A nanobody against the MntA antitoxin of Pseudoalteromonas

The nanobody covers a mostly helical surface of its target, an MntA family adenylyltransferase antitoxin from a type VII toxin-antitoxin system of an unclassified Pseudoalteromonas. Aromatic and small side chains lie there between charged patches. All structures and outcomes here are inferred from computer predictions, with nothing measured.

Target sequence: MIEKEKIIVQCLREKIPTLTLVYLFGSRADGSNTTKSDYDVAILTSQPLDNYQRFTIAQELAIRLDCDVDLVDLRQASTVLKMQVASTGRLLFGEKIEDDTFSAAAYSMYAHLQEQRRDVVDAYIQGVKDE

Starting nanobody: QVKLEESGGGSVQAGGSLRLSCAASGHTISNSIMGWFRQVPGKEREGVARIRTRDGNTWYADSVRDRFTISQDNAKNTVYLQMNSLKLEDTAIYYCTLFIPARSKGQEPGMVWGQGTQVTVSS

This is the structural model for those sequences.
């Protein structure tokens, strides 16, 4: 784990006692970043995290990293974003069981969302044909 | 034109084994999630197993844990589901899935489903 990734984990663990998972995602996770790219960081916590606290921690990280930080709270993230993070994110902190549970839940929720969208589209198309 | 080609389904006696294959074309599987769902007619579709292809991390439903194994072969752009100690309740249509992540902000991710392959377990 590189130095800036260690800084991210250390800062988040200090500030958030209920932290269960940290993922790096986006360009810094897949290596397509530039030196000026944002750090896209996603977290899961066992207790809800206040939005002001999250904003403050993101600013602290940005200062320490000398770079913009997007700090995503996975409790509040959309199903699509959860799935994106589960698929392409690099786990920086967390137990295997927590990673497995989050990723499996994201996968199931995303599959259900896709089924619901398909059913709605199919029903609309059939309704148009009947008229 | 992303497609999934499933194979390996069929009939088998309880206690037997089958190996399902899902070959992807039009998309490289190396940074994605692939998996298997199954459906008994009249019931909800059920997640069976999935693999995060970047790091090989796997998950299994409790009903198949220790009997089924999901694996990947990136060179063949394929995932496999080895199904051992098959039970009557494993009878279902098995669907392969491939999640295609968004590559840029504003791009919508997607999921591709196979056409399904029947697995029938008899006593």
């Amino acid at each position: 784990m590189i130095e800036k990734e260690k800084i991210i984990v250390q800062c988040l663990r200090e500030k958030i006692p209920t932290l269960t998972l940290v993922y790096l995602f986006g360009s810094r996770a897949d290596g397509s970043n530039t030196t000026k790219s944002d750090y896209d960081v996603a977290i899961l916590t066992s207790q809800p995290l206040d939005n002001y606290q999250r904003f403050t921690i993101a600013q602290e990280l940005a200062i320490r990293l000398d770079c913009d930080v997007d700090l995503v709270d996975l409790r509040q993230a959309s199903t699509v974003l959860k799935m994106q993070v589960a698929s392409t994110g690099r786990l920086l902190f967390g137990e295997k069981i927590e990673d497995d549970t989050f990723s499996a839940a994201a996968y199931s929720m995303y599959a259900h969302l896709q089924e619901q969208r398909r059913d709605v589209v199919d029903a609309y198309i059939q309704g148009v044909k009947d008229e | 034109q992303v497609k999934l080609e499933e194979s390996g389904g069929g009939s088998v006696q309880a206690g037997g084994s089958l190996r399902l294959s899902c070959a992807a074309s039009g998309h490289t599987i190396s940074n994605s999630i692939m998996g298997w769902f199954r459906q008994v007619p009249g019931k909800e579709r059920e997640g069976v197993a999935r693999i995060r292809t970047r790091d090989g991390n796997t998950w299994y439903a409790d009903s198949v844990r220790d009997r089924f194994t999901i694996s990947q072969d990136n060179a063949k752009n394929t995932v496999y589901l080895q199904m051992n100690s098959l039970k009557l309740e494993d009878t279902a249509i098995y669907y392969c899935t491939l999640f295609i992540p968004a590559r840029s902000k504003g791009q919508e991710p997607g999921m591709v489903w196979g056409q399904g392959t029947q697995v029938t377990v008899s006593s």

Numbering is sequential along each chain rather than by an antibody scheme. Each round makes replacements in the parent sequence, the best nanobody so far, and is judged against it.

The first round combines R52F and M111S, and predicted affinity falls sharply. In the parent, CDR2's R52 forms a salt bridge with target D99 and a hydrogen bond to S103, while CDR3's M111 rests against target Y107, Y110 and A111. The variant has no reliable pose, but phenylalanine cannot supply the charge, and serine offers little nonpolar surface.

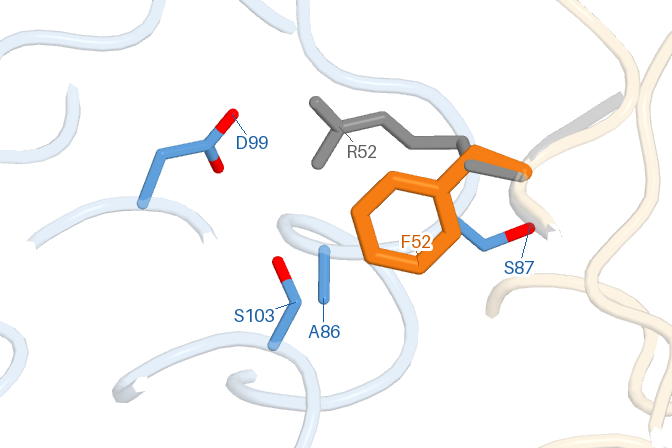
R52F, laid onto the parent's pose near target D99 and S103, with the old side chain gray, the new one orange and target residues blue. The close-ups each come from a single predicted structure, whose polar contacts are dashed; a bond that most other predictions lack is treated as absent in the text.

With I33V and E108D, predicted affinity is essentially unchanged. The smaller valine in CDR1 keeps target M83, S87 and Y107 but loses A86, and the shorter aspartate gives up a salt bridge to target R117. Neither lost contact seems essential, and the parent stays.

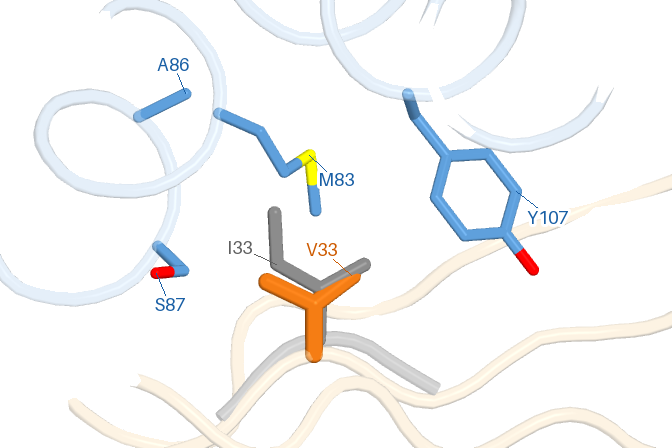
I33V beside target M83, A86, S87 and Y107.

G35S, N57T and A102N make the nanobody far less likely to bind, by the model. Its G35 had grazed target Y107, its N57 had hydrogen-bonded to D100, and its A102 backbone had bonded to Q84. With no dependable pose, the cause remains open.

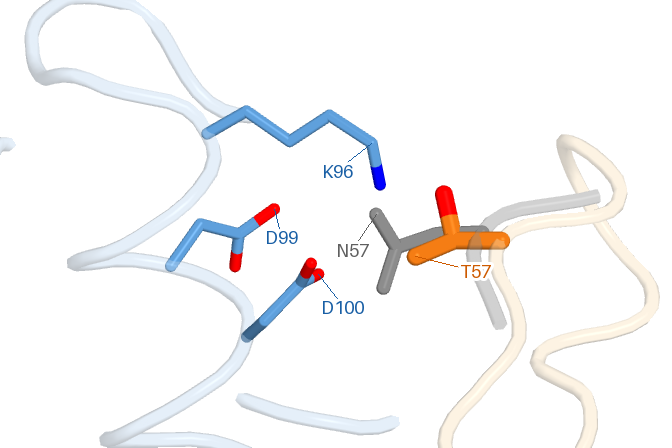
N57T near target K96, D99 and D100.

R54N with G110Y is predicted to strengthen binding. The CDR2 arginine had bonded to target T88's backbone and lain against R90, whereas asparagine only brushes this region, perhaps relieving repulsion between like charges. In CDR3, the new tyrosine makes a backbone hydrogen bond to the target's own Y110, and M111 gains one to target Q114. This variant becomes the parent sequence.

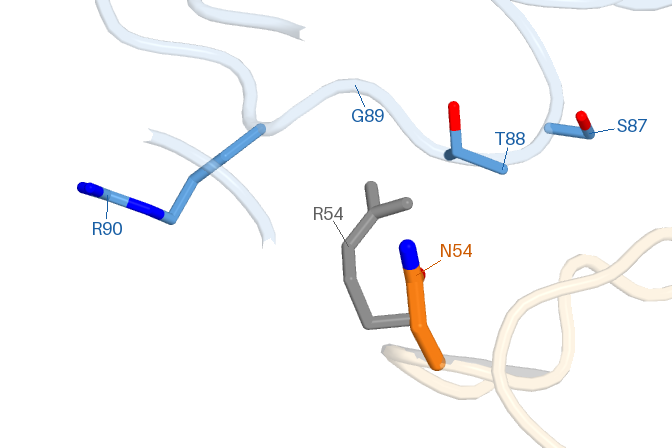
R54N beside target S87, T88, G89 and R90.

Next come G35A, R50L and A102Y, and predicted affinity rises. Alanine adds a methyl group against target Y107, and leucine keeps arginine's contact with that ring without bringing a charge. The tyrosine in CDR3 retains the backbone bond to target Q84 and adds packing against V80 and Q84. Closer nonpolar contact may explain the gain, and all three are carried forward.

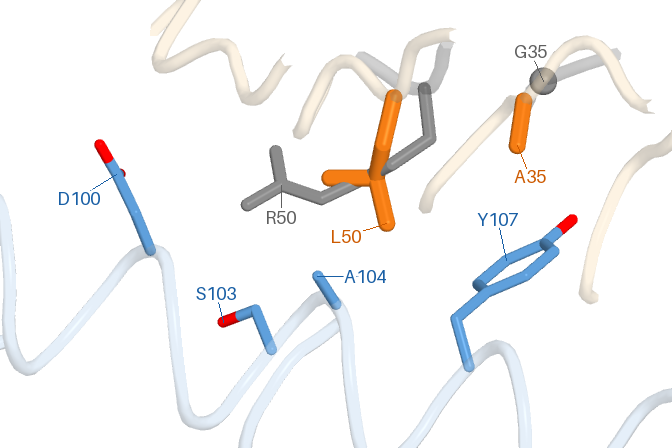
R50L and G35A near target D100, S103, A104 and Y107.

L50V and Y102T are predicted to weaken binding greatly. Valine still meets target Y107, but threonine keeps only the backbone bond to Q84, losing the ring's packing there and on V80. The pose shifts and the nanobody's A35 leaves target Y107, suggesting that the smaller pair seats it poorly.

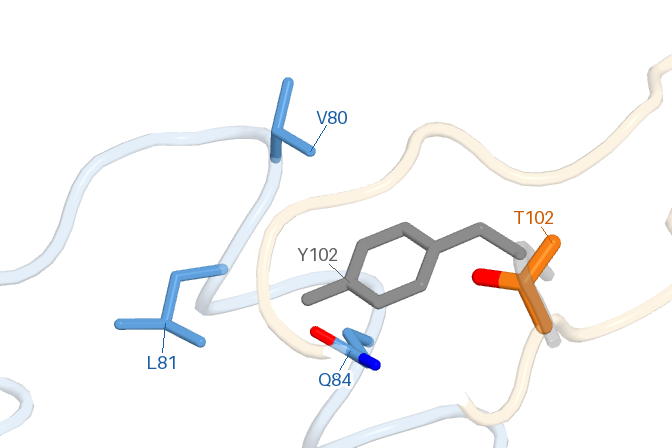
Y102T beside target V80, L81 and Q84.

For L98N and P101Y, both in CDR3, predicted affinity drops steeply. The leucine had scarcely reached target Y107, and the proline had rested on T88. No convincing pose emerges; losing a hydrophobic residue and a rigid one may unsettle the loop.

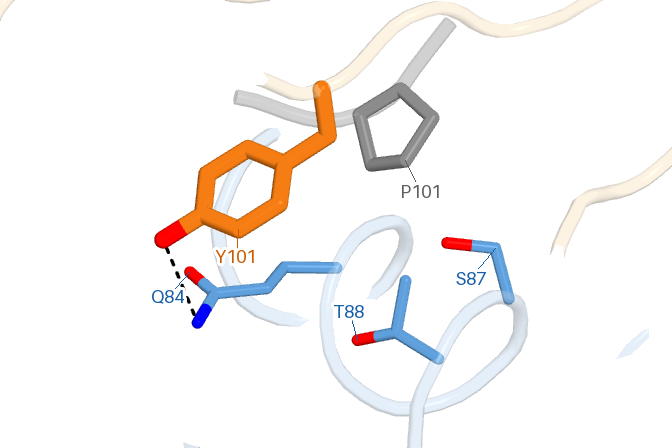
P101Y near target Q84, S87 and T88.

I33M and K105R leave the nanobody more likely to bind, by the model. Methionine touches the same target residues as isoleucine, A86, S87 and Y107, and arginine just reaches target D70, where lysine had no steady partner. These contacts explain little, although the nanobody's L50 now also meets target S103, and its N54 bonds to the backbone of G89. Both replacements enter the parent sequence.

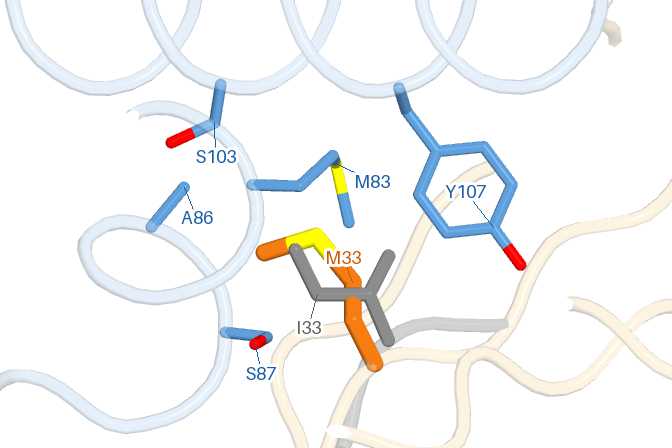
I33M among target M83, A86, S87, S103 and Y107.

Under N31H, Y102N and Y110L, predicted affinity falls. Histidine loses a faint contact with target S87 and T88, and leucine, like the tyrosine it replaces, only skims target Y110 and Q114. The likeliest cost is at nanobody position 102, where asparagine gives up both the packing on target V80 and Q84 and the backbone bond.

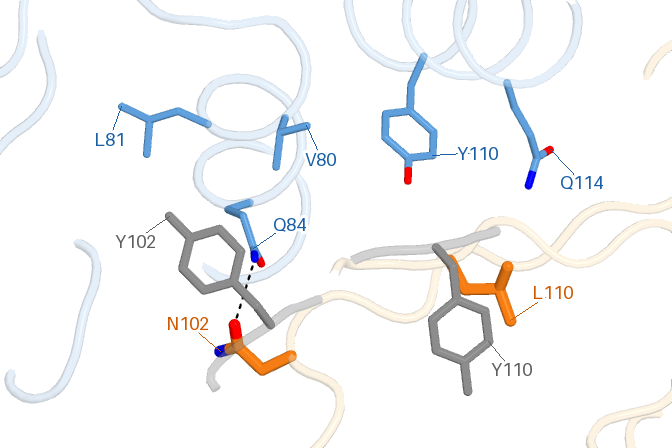
Y102N and Y110L near target V80, L81, Q84, Y110 and Q114.

A35I, L50E and Y102L bring a large fall in predicted affinity. Isoleucine still meets target Y107, but glutamate loses leucine's packing against S103, A104 and Y107, a largely nonpolar patch that probably disfavors a charge. The new CDR3 leucine keeps the backbone bond to target Q84 without reproducing tyrosine's packing.

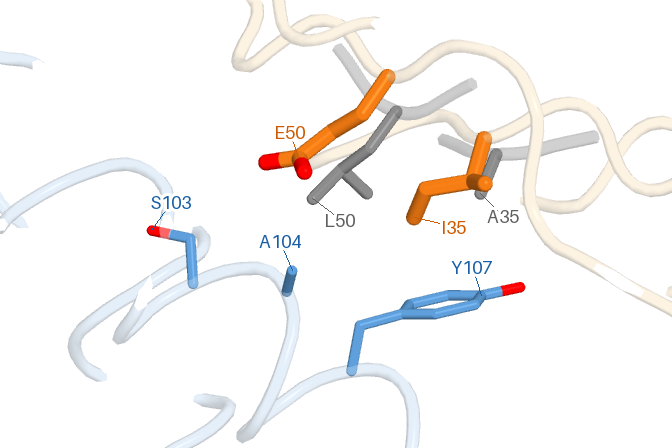
L50E and A35I beside target S103, A104 and Y107.

The model finds M33L, W59R and P101F much less likely to bind. Arginine trades tryptophan's contact with target A104 for a salt bridge to D99 and hydrogen bonds, and phenylalanine spreads from T88 onto M83, Q84 and S87. However, the pose shifts, and nanobody residues 33 and 35 both lose target Y107. The new contacts apparently cannot repay the disturbed fit.

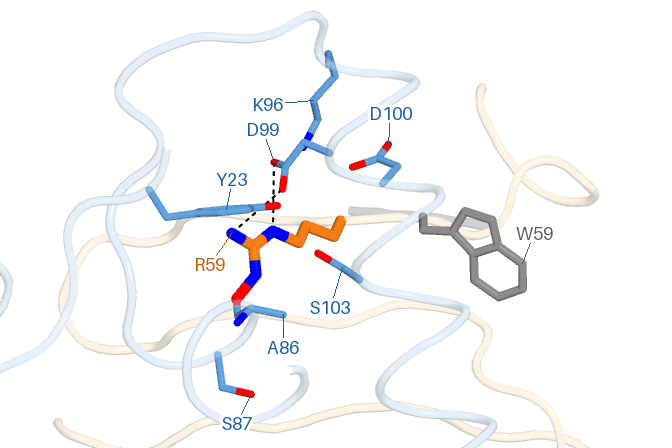
W59R near target A86, S87, D99, D100 and S103.

M34W, Y102V and P109W are predicted to weaken binding severely. Nanobody residue 34 loses its light touch on target Y107, and valine abandons V80 and Q84. Tryptophan 109 exchanges proline's contact with target V80 for a broad patch including M83, Q84 and Y110. Its bulk may drive the accompanying shift in pose, which takes the nanobody's A35 off target Y107.

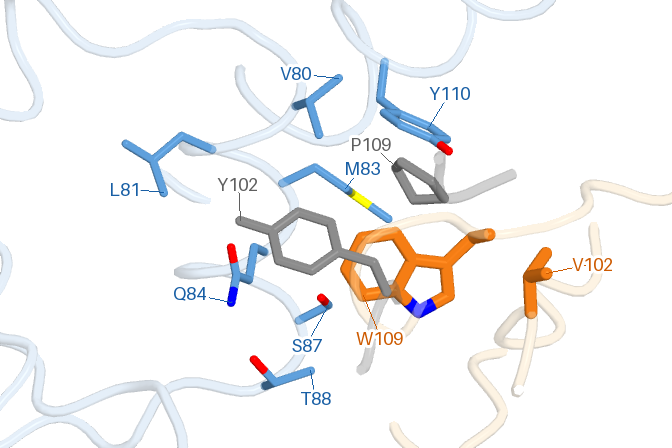
P109W and Y102V near target V80, M83, Q84 and Y110.

Pairing L50V with P101Y lowers predicted affinity sharply. Valine keeps target Y107 but no longer reaches S103 or A104. The new tyrosine leaves target T88 to bond with and lie against Q84, while the nanobody's Y102 loses its hold there, as though the neighbors compete.

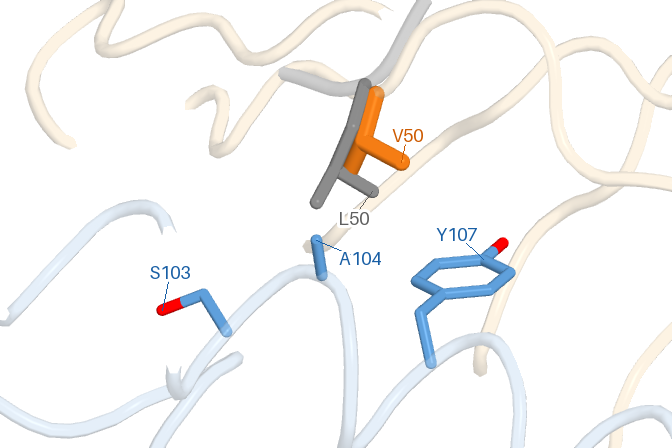
L50V beside target S103, A104 and Y107.

With A35H, F99M and Y110N, the nanobody is far less likely to bind, by the model. Histidine stays against target Y107, methionine keeps M83 and Y110 but swaps S87 for Y107, and asparagine has no steady partner. CDR2 loses hydrogen bonds to target G89, D99 and D100, so the disturbance seems to spread across the interface.

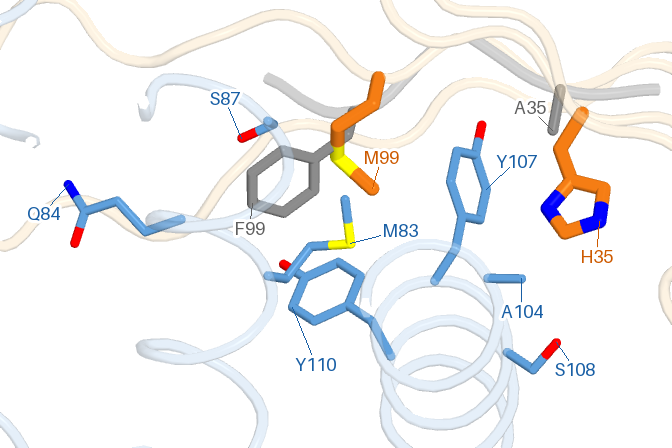
F99M and A35H near target M83, S87, Y107 and Y110.

Predicted affinity falls steeply with W59L, F99L and Y102W. The leucines cover less than the rings they replace, losing target A104 and S87 respectively. Tryptophan still lies against target Q84 but loses V80 and the backbone bond, so a larger ring does not necessarily reproduce tyrosine's fit.

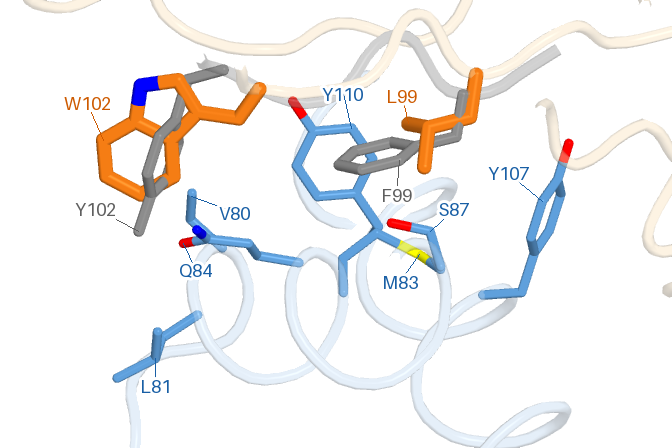
F99L and Y102W near target V80, M83, Q84, S87 and Y110.

N54A and T97I are predicted to weaken binding greatly. The parent's N54 hydrogen-bonds to target G89's backbone, and its T97 both bonds to and lies against Y107. Neither new side chain can form such bonds, a plausible cause, though there is no trustworthy pose to examine.

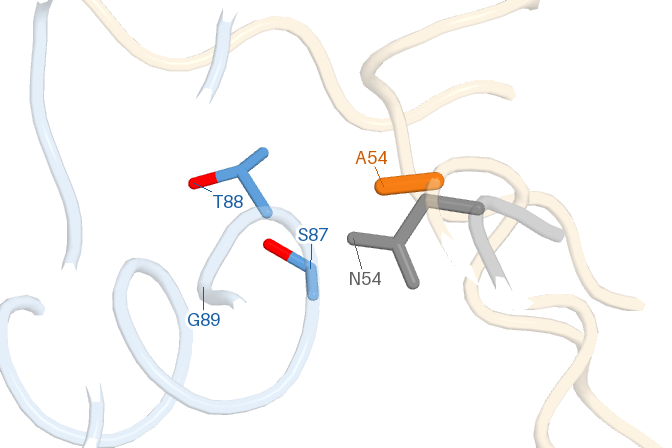
N54A beside target S87, T88 and G89.

R52M, R105F and M111F make binding far less likely, by the model, and leave the pose uncertain. Methionine cannot keep the salt bridge to target D99, and nanobody residue 105 had only grazed D70. At 111, a rigid ring may fit less well than flexible methionine among target Y107, Y110 and A111.

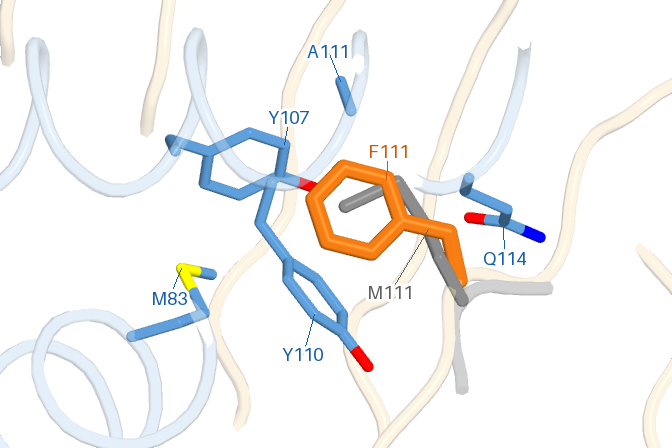
M111F near target M83, Y107, Y110, A111 and Q114.

The best design comes from the eighth round and carries I33M, G35A, R50L, R54N, A102Y, K105R and G110Y. Its interface is modelled with confidence, and its predicted affinity is far above that of the start.

Final nanobody: QVKLEESGGGSVQAGGSLRLSCAASGHTISNSMMAWFRQVPGKEREGVALIRTNDGNTWYADSVRDRFTISQDNAKNTVYLQMNSLKLEDTAIYYCTLFIPYRSRGQEPYMVWGQGTQVTVSS

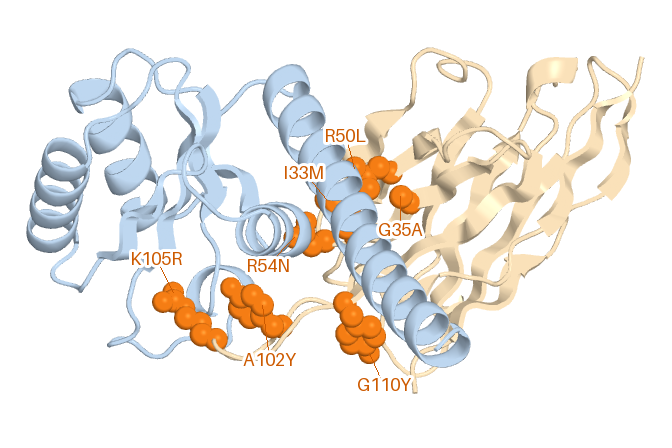
The final complex, with the target pale blue, the nanobody pale orange and side chains that differ from the start as orange spheres.

Since replacements were always tried in groups, preferences at single positions remain inferences. The predictions favor close, uncharged packing around target Y107, supplied by nanobody M33, a small A35, F37, L50 and M111, with T97 adding a hydrogen bond. They favor aromatic nanobody residues nearby: F99 against target M83, S87 and Y110, Y102 against V80 and Q84, and W59 against D100 and A104. At the polar margins, they favor nanobody R52 paired with target D99, R45 paired with E115, and asparagines at 54 and 57 bonding to G89's backbone and the K96, D99 and D100 patch.

Predicted binding is poorer in designs that put a charge or a shorter side chain at nanobody position 50, enlarge A35, exchange the prolines at 101 or 109 for aromatic rings, or give up R52, F99, Y102 or M111. Above all, the predictions favor keeping the fit around target Y107 over adding contacts that displace the nanobody.